Interviewer: A tryptophan sits on a helix of our target, a bacterial YCII-related domain-containing protein, among glutamates, lysines and an arginine. The binder is a nanobody, numbered sequentially along its chain.

Target: MRFMVIVKATQASEAGEMPSEELLAAMGRYNEELVKAGVMLAGEGLQPSAKGARVRFSGNARTVIDGPFAETRELIAGFWMFQVASLEEAIEWVKRCPNPFDGESEIEIRQVFEAEDFGEEFTPELREREERLRAELEKRN

Starting nanobody: EVQLVESGGGLVQAGGSLRLSCVASGIFSGLYNMAWYRQPPGNERDWVATIADEFTLYADSVKGRFTVSRDNAKNTLYLQMNSLEPEDTATYYCWDNQRAIWGQGTLVTVSS

Folding the sequences together gives this model.
């Protein structure tokens, strides 16, 4: 199973405060172990929402809304993609993470859809197209 | 191709110990991220333990009683199970995370 592992933003991260050298080193060691274990498929930190935008869809309309965005605890400061066999295992891997911020913080864990999770509307033809695209992306990496 | 074969299951009384083995055939590069799962009768598979590089991780229900280890010279994953309880009764499976492969399972029955 694949899981998106989401580091929730804080007031500090949205203000652009940088992690200490000590925290960066601890996170680097954690990431190295995830890679060696074959758990991490991807992982990145994100800039504050002030450097971002949203595109709002309404019928045929496309509206650009510049950051920063409200509701800091609903924003994202970083993520991983995990390859593990269960949510319970994903939770145990996440418990080993250094606290990503000074004070209280949260990491949200969400299961990624696989092809078999879609209903019959995900036809064999659509599945084959998706598989070709995934194979093309792996070839580029 | 790679196959995983579990062994060492059986009937054991509560408080007893048992050691499970999982032998991987067709591997020469060693065992990197391996796990034990168990399926109690009539239930879904539950995670038990993971060994990956220098990390070992355990479900809360087995922590302090079970130990996962490996011998890469023999391509073998182990689960040492101590202080067994009737609730530990299940079919135990090994899992290779890199290759997304299950073993066939070995039955453990703990009598009260």
């Amino acid at each position: 199973m694949r899981f998106m592992v989401i580091v929730k933003a804080t007031q500090a991260s949205e203000a652009g405060e940088m992690p200490s050298e000590e925290l960066l080193a601890a996170m680097g060691r954690y990431n190295e172990e995830l890679v060696k274990a074959g758990v991490m498929l991807a992982g990145e930190g994100l800039q504050p929402s002030a450097k971002g935008a949203r595109v709002r869809f309404s019928g045929n309309a496309r509206t650009v809304i510049d950051g920063p965005f409200a509701e800091t605890r609903e924003l994202i400061a970083g993520f991983w993609m995990f390859q593990v066999a269960s949510l319970e295992e994903a939770i145990e891997w996440v418990k080993r993470c250094p606290n990503p911020f000074d004070g209280e913080s949260e990491i949200e864990i969400r299961q990624v859809f696989e092809a078999e999770d879609f209903g019959e509307e995900f036809t064999p033809e659509l599945r084959e197209r998706e598989e070709r695209l995934r194979a093309e992306l792996e070839k580029r990496n | 191709e790679v196959q995983l074969v579990e062994s060492g299951g059986g009937l054991v009384q509560a408080g007893g110990s048992l050691r499970l083995s999982c032998v991987a055939s067709g591997i020469f590069s060693g065992l990197y991220n391996m796990a034990w799962y168990r399926q109690p009768p009539g239930n879904e598979r539950d995670w038990v333990a993971t060994i990956a590089d220098e990390f070992t991780l355990y479900a809360d229900s087995v922590k302090g009683r079970f130990t996962v280890s490996r011998d890469n010279a023999k391509n073998t994953l182990y689960l040492q199970m101590n202080s067994l309880e009737p609730e530990d009764t299940a079919t135990y499976y090994c899992w290779d995370n890199q290759r997304a492969i299950w073993g066939q399972g070995t039955l453990v029955t703990v009598s009260s």

How do they meet?

Designer: All structures and binding effects here are predictions, not measurements. The binder's CDR2 covers that tryptophan, target W93, while its framework and CDR3 lie along target Q83 to E92.

Interviewer: Does the first mutation, N97F, strengthen binding?

Designer: No, predicted binding gets much weaker. In CDR3, binder N97 rests against target Q83 and hydrogen-bonds to its backbone. A phenylalanine ring cannot make that bond, a plausible cause, though the variant has no reliable pose to inspect.

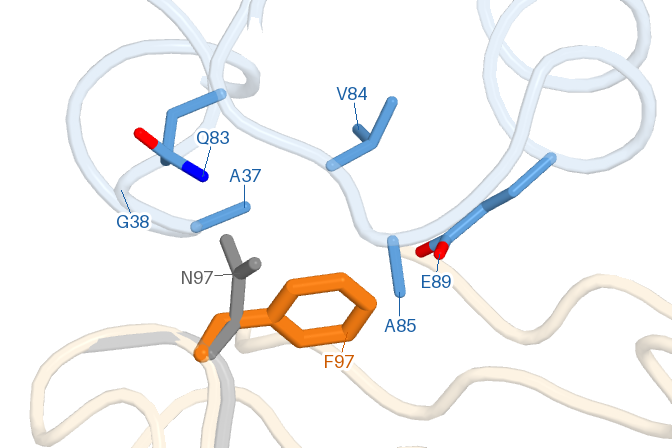
N97F overlaid on the earlier pose near target Q83, V84 and A85, with the old side chain gray, the new one orange and target residues blue. Throughout, dashed lines are the polar contacts of just the one model drawn; the description keeps to bonds found in a majority of the models.

Interviewer: Would ordering T50H+W95M give me a better binder?

Designer: No, a far worse one is predicted. Binder T50 in CDR2 hydrogen-bonds to target E89, and binder W95 in CDR3 covers target A85. Losing either the small hydroxyl group or the broad ring could be responsible; the new contacts are uncertain.

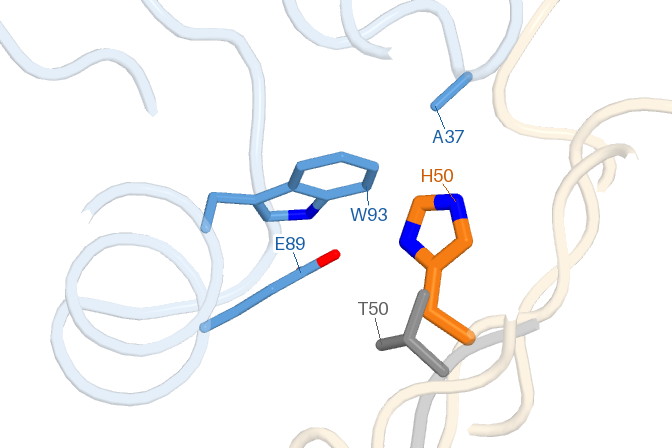
T50H with target A37, E89 and W93.

Interviewer: What does F55Y+L57V+Q98K do to binding?

Designer: It weakens predicted binding sharply. Binder F55 and L57, both in CDR2, share target W93 and R96, while binder Q98 in CDR3 grazes target G38. Valine has less reach than leucine, and lysine adds charge, but I cannot separate the effects or place the variant confidently.

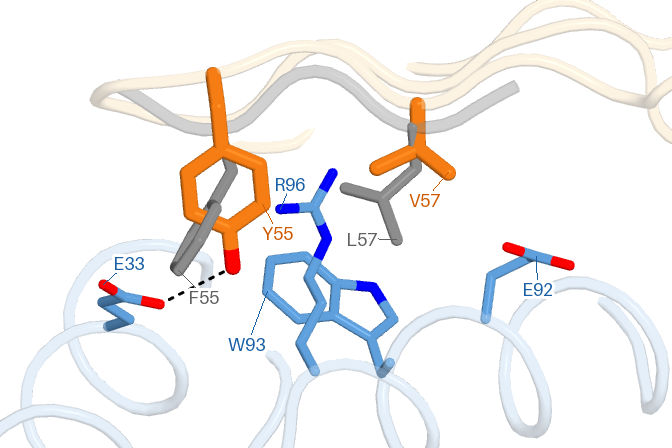
F55Y and L57V with target E33, E92, W93 and R96.

Interviewer: Does F55E+T56Y reduce binding?

Designer: Yes, the prediction is a reduction. Binder F55 lies against target E33, W93 and R96, and its neighbour T56 only brushes that arginine. Glutamate might be repelled by target E33, but the pose is uncertain and the added tyrosine could also matter.

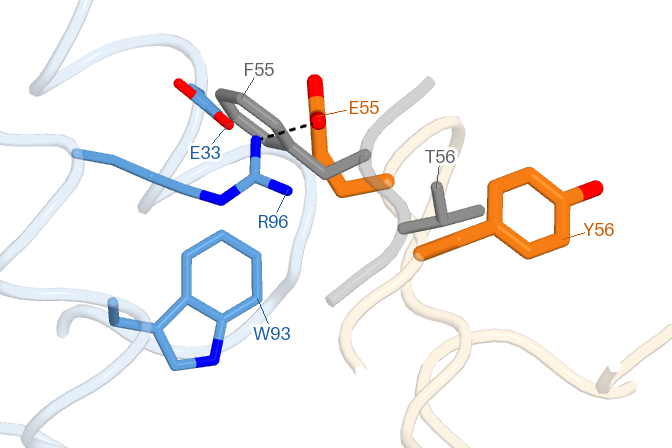
F55E and T56Y with target E33, W93 and R96.

Interviewer: Explain what A52V does.

Designer: It severely impairs modelled binding. Binder A52 in CDR2 nestles against target A37 and W93. No dependable pose emerges for valine, so I can only infer that there is too little room for two extra methyl groups.

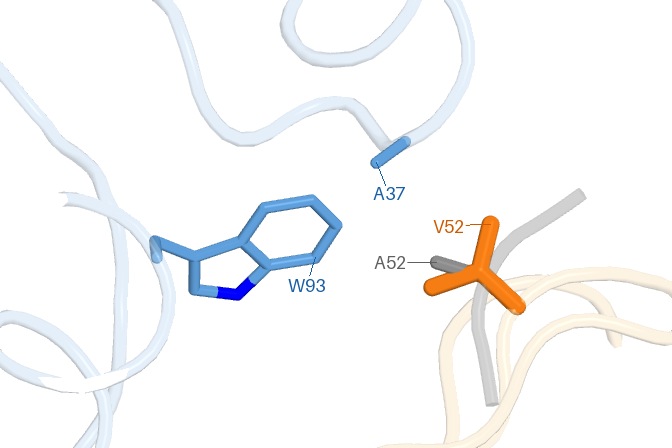
A52V with target A37 and W93.

Interviewer: How does E54Y+F55N+N97H fare against the parent sequence, our best design so far?

Designer: It is predicted to fare far worse. Binder E54 has no lasting target contact, but the other mutations remove the F55 ring from target W93 and replace the amide bonded to target Q83. Without a trustworthy pose, no single mutation takes the blame.

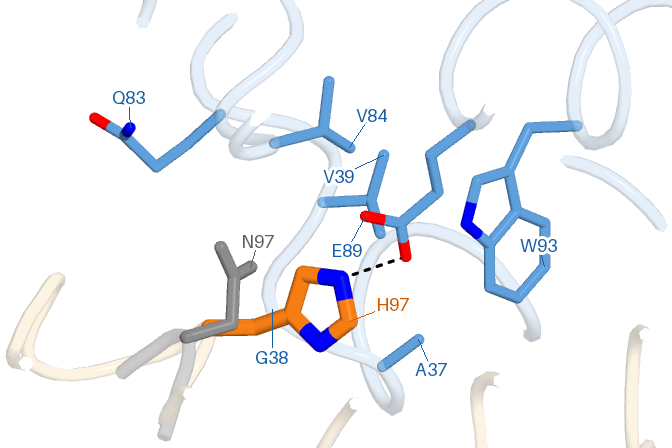
N97H with target Q83, V84 and E89.

Interviewer: Does F55Y alone strengthen binding?

Designer: No, computed binding stays about the same. The tyrosine keeps contact with target E33 and R96 but loses W93. That tolerance suggests the drop in step three involves L57V, Q98K or the combination. The starting design remains the parent sequence.

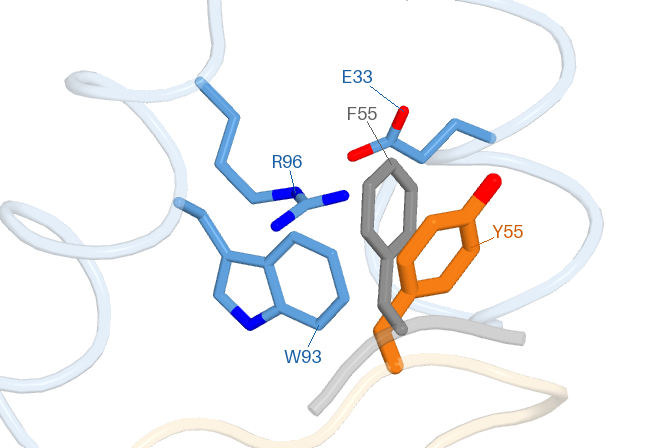
F55Y with target E33, W93 and R96.

Interviewer: Would T50Y give me a better binder?

Designer: No, a much worse one, by prediction. Tyrosine retains a hydroxyl but holds it at the end of a large ring, probably too far out to reproduce the threonine's bond to target E89. Its actual placement is unresolved.

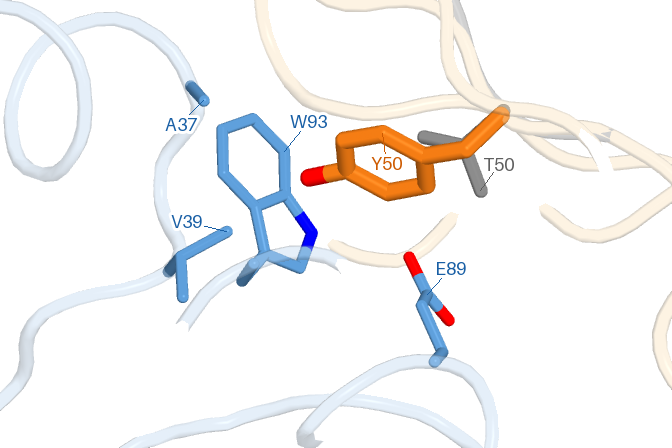
T50Y overlaid on the earlier pose near target A37, E89 and W93.

Interviewer: What does F28N+F55S do?

Designer: It strengthens predicted binding, and this becomes the parent sequence. Binder position 28 in CDR1 has no persistent target contact before or after. At binder 55, serine gives up target R96, still touches W93 and gains a hydrogen bond to E33. A small donor plausibly suits that carboxylate, although F28N may contribute indirectly.

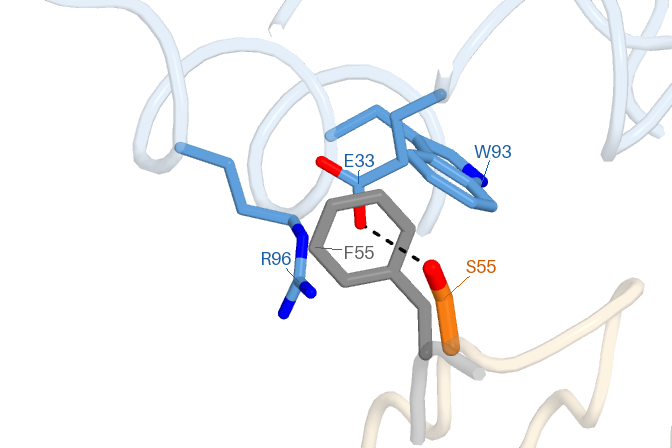
F55S with target E33, W93 and R96.

Interviewer: Does N33S+Q98D+A100K reduce binding?

Designer: No, it increases modelled binding, so all three carry forward. Binder S33 in CDR1 keeps the asparagine's hydrogen bond to the backbone of target A37. In CDR3, D98 skims target A37 and G38, and K100 reaches target Q83, where alanine made no steady contact. Binder W102 also settles against target A85, while binder Y32 leaves target A37. The added packing may help, but no mutation is isolated.

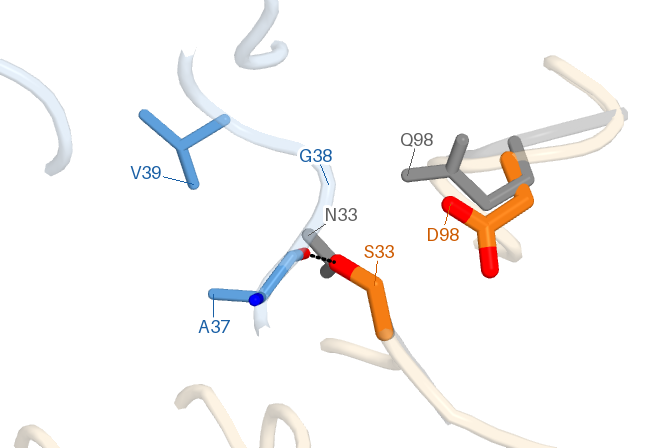
N33S and Q98D with target A37, G38 and V39.

Interviewer: Explain the effect of D53Y+L57W.

Designer: It greatly impairs predicted binding. Binder D53 in CDR2 lies against target K36, an agreeable pairing of charges, and binder L57 fits against target E92, W93 and R96. Two large rings may crowd these places, though no convincing pose is available to show it.

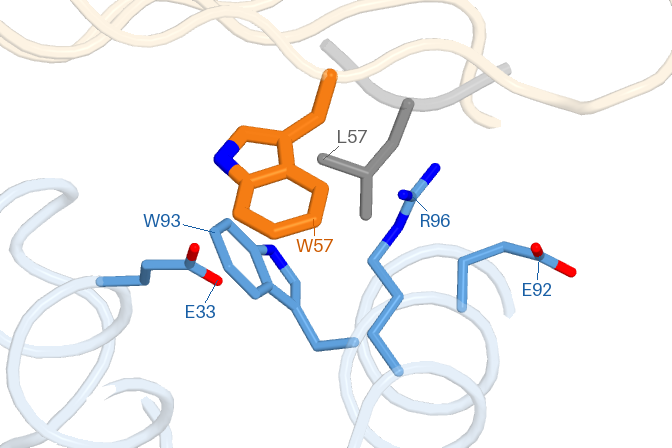
L57W with target E33, E92, W93 and R96.

Interviewer: How does T50K compare with the parent sequence?

Designer: It fares far worse in the prediction. Lysine could in principle pair with target E89, the threonine's partner, yet the variant finds no clear pose. Taken with tyrosine here, this suggests that fit matters more than opposite charge.

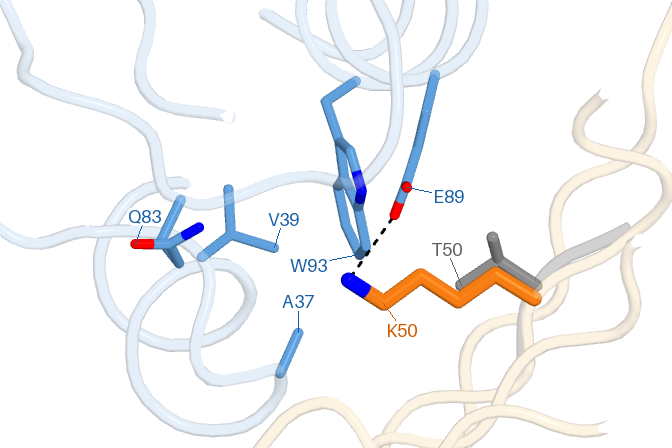
T50K with target A37, E89 and W93.

Interviewer: Does S33E+L57S strengthen binding?

Designer: No, it is expected to get much weaker. Glutamate at binder 33 cannot donate the serine's hydrogen bond to the target A37 backbone, and serine at binder 57 offers little nonpolar surface to target W93. Either could explain it, and the new arrangement is uncertain.

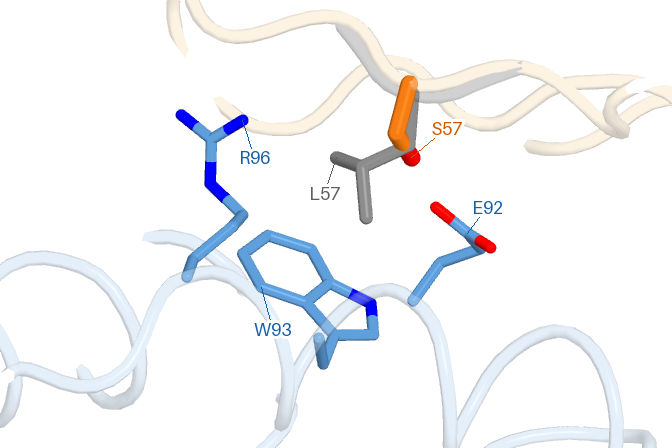
L57S overlaid on the earlier pose near target E92, W93 and R96.

Interviewer: Would ordering S55Y improve on what I have?

Designer: No, it gives a far worse predicted binder. Tyrosine still touches target E33 and W93, but the hydrogen bond to E33 disappears, and binder L57 loses target R96. Tyrosine matches phenylalanine in the starting design yet falls well short of serine here, which suggests that a short donor fits better than a ring.

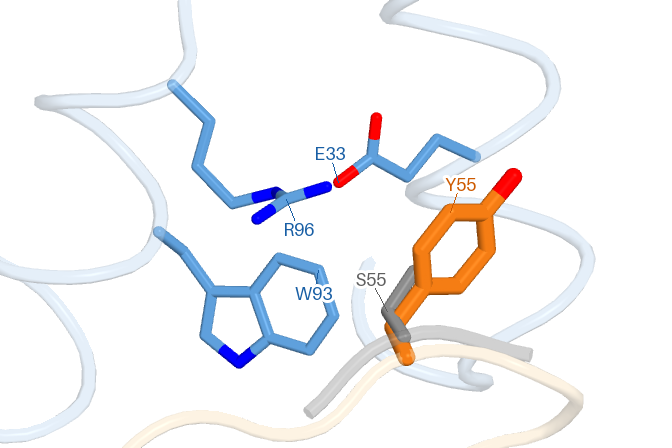
S55Y with target E33, W93 and R96.

Interviewer: What does T50N+L57F do to binding?

Designer: It weakens computed binding greatly. Both mutations keep the general chemistry, polar beside target E89 and hydrophobic beside target W93, but change the shape. One or both sites may need a precise fit; with the pose unresolved, I cannot say which.

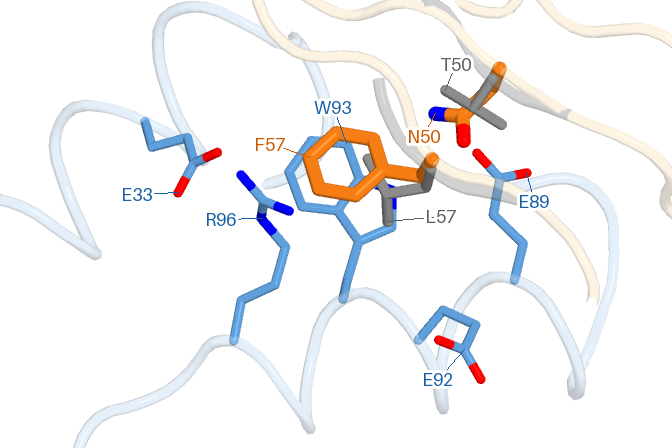
L57F and T50N overlaid on the earlier pose near target E89, E92, W93 and R96.

Interviewer: Does A59K reduce binding?

Designer: No, it increases predicted binding and is kept. Binder A59, at the end of CDR2, hardly reaches target E88, whereas the longer, positive lysine forms a salt bridge with it. That apparently outweighs the loss of a bridge between binder K63 and target E92.

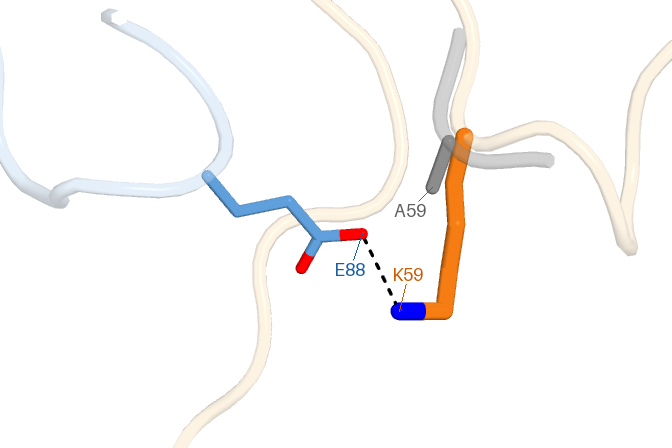
A59K with target E88.

Interviewer: Which design is best overall?

Designer: The one carrying F28N+N33S+F55S+A59K+Q98D+A100K. It is predicted to bind far better than the start, with moderate confidence in the modelled interface.

Final nanobody: EVQLVESGGGLVQAGGSLRLSCVASGINSGLYSMAWYRQPPGNERDWVATIADESTLYKDSVKGRFTVSRDNAKNTLYLQMNSLEPEDTATYYCWDNDRKIWGQGTLVTVSS

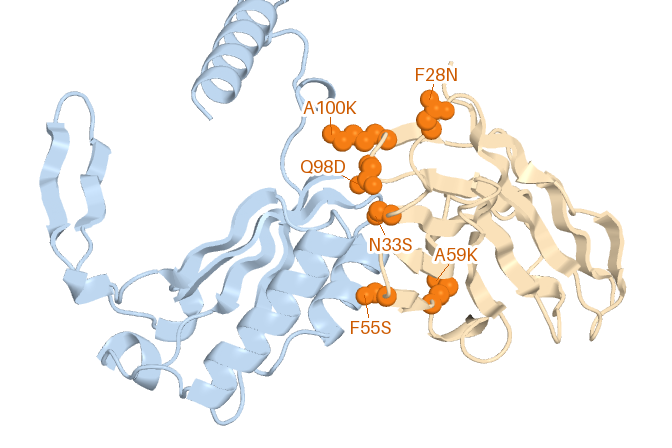
The whole final complex, with the target pale blue, the binder pale orange and side chains that differ from the start as orange spheres.

Interviewer: What does this target want from a binder?

Designer: The predictions favor a close fit around target W93, with alanine at binder 52, leucine at 57 and serine at 55, which also bonds to target E33. They favor compact polar side chains elsewhere: binder T50 for target E89, and binder S33 and N97 for the backbones of target A37 and Q83. Lysine suits binder 59, opposite target E88, and binder K100 beside target Q83 belongs to a favorable combination.

Binder Y37, W47, W95 and W102 supply aromatic contacts across target A85 to E92, though none is tested alone. Binder D60 remains close to the like-charged target E92, also untested.

The predictions argue against extra bulk at binder 50 and 52, a ring at 97, or tyrosine in place of S55. Every variant replacing binder L57 also does much worse, but always alongside other mutations, so keeping that leucine is a precaution.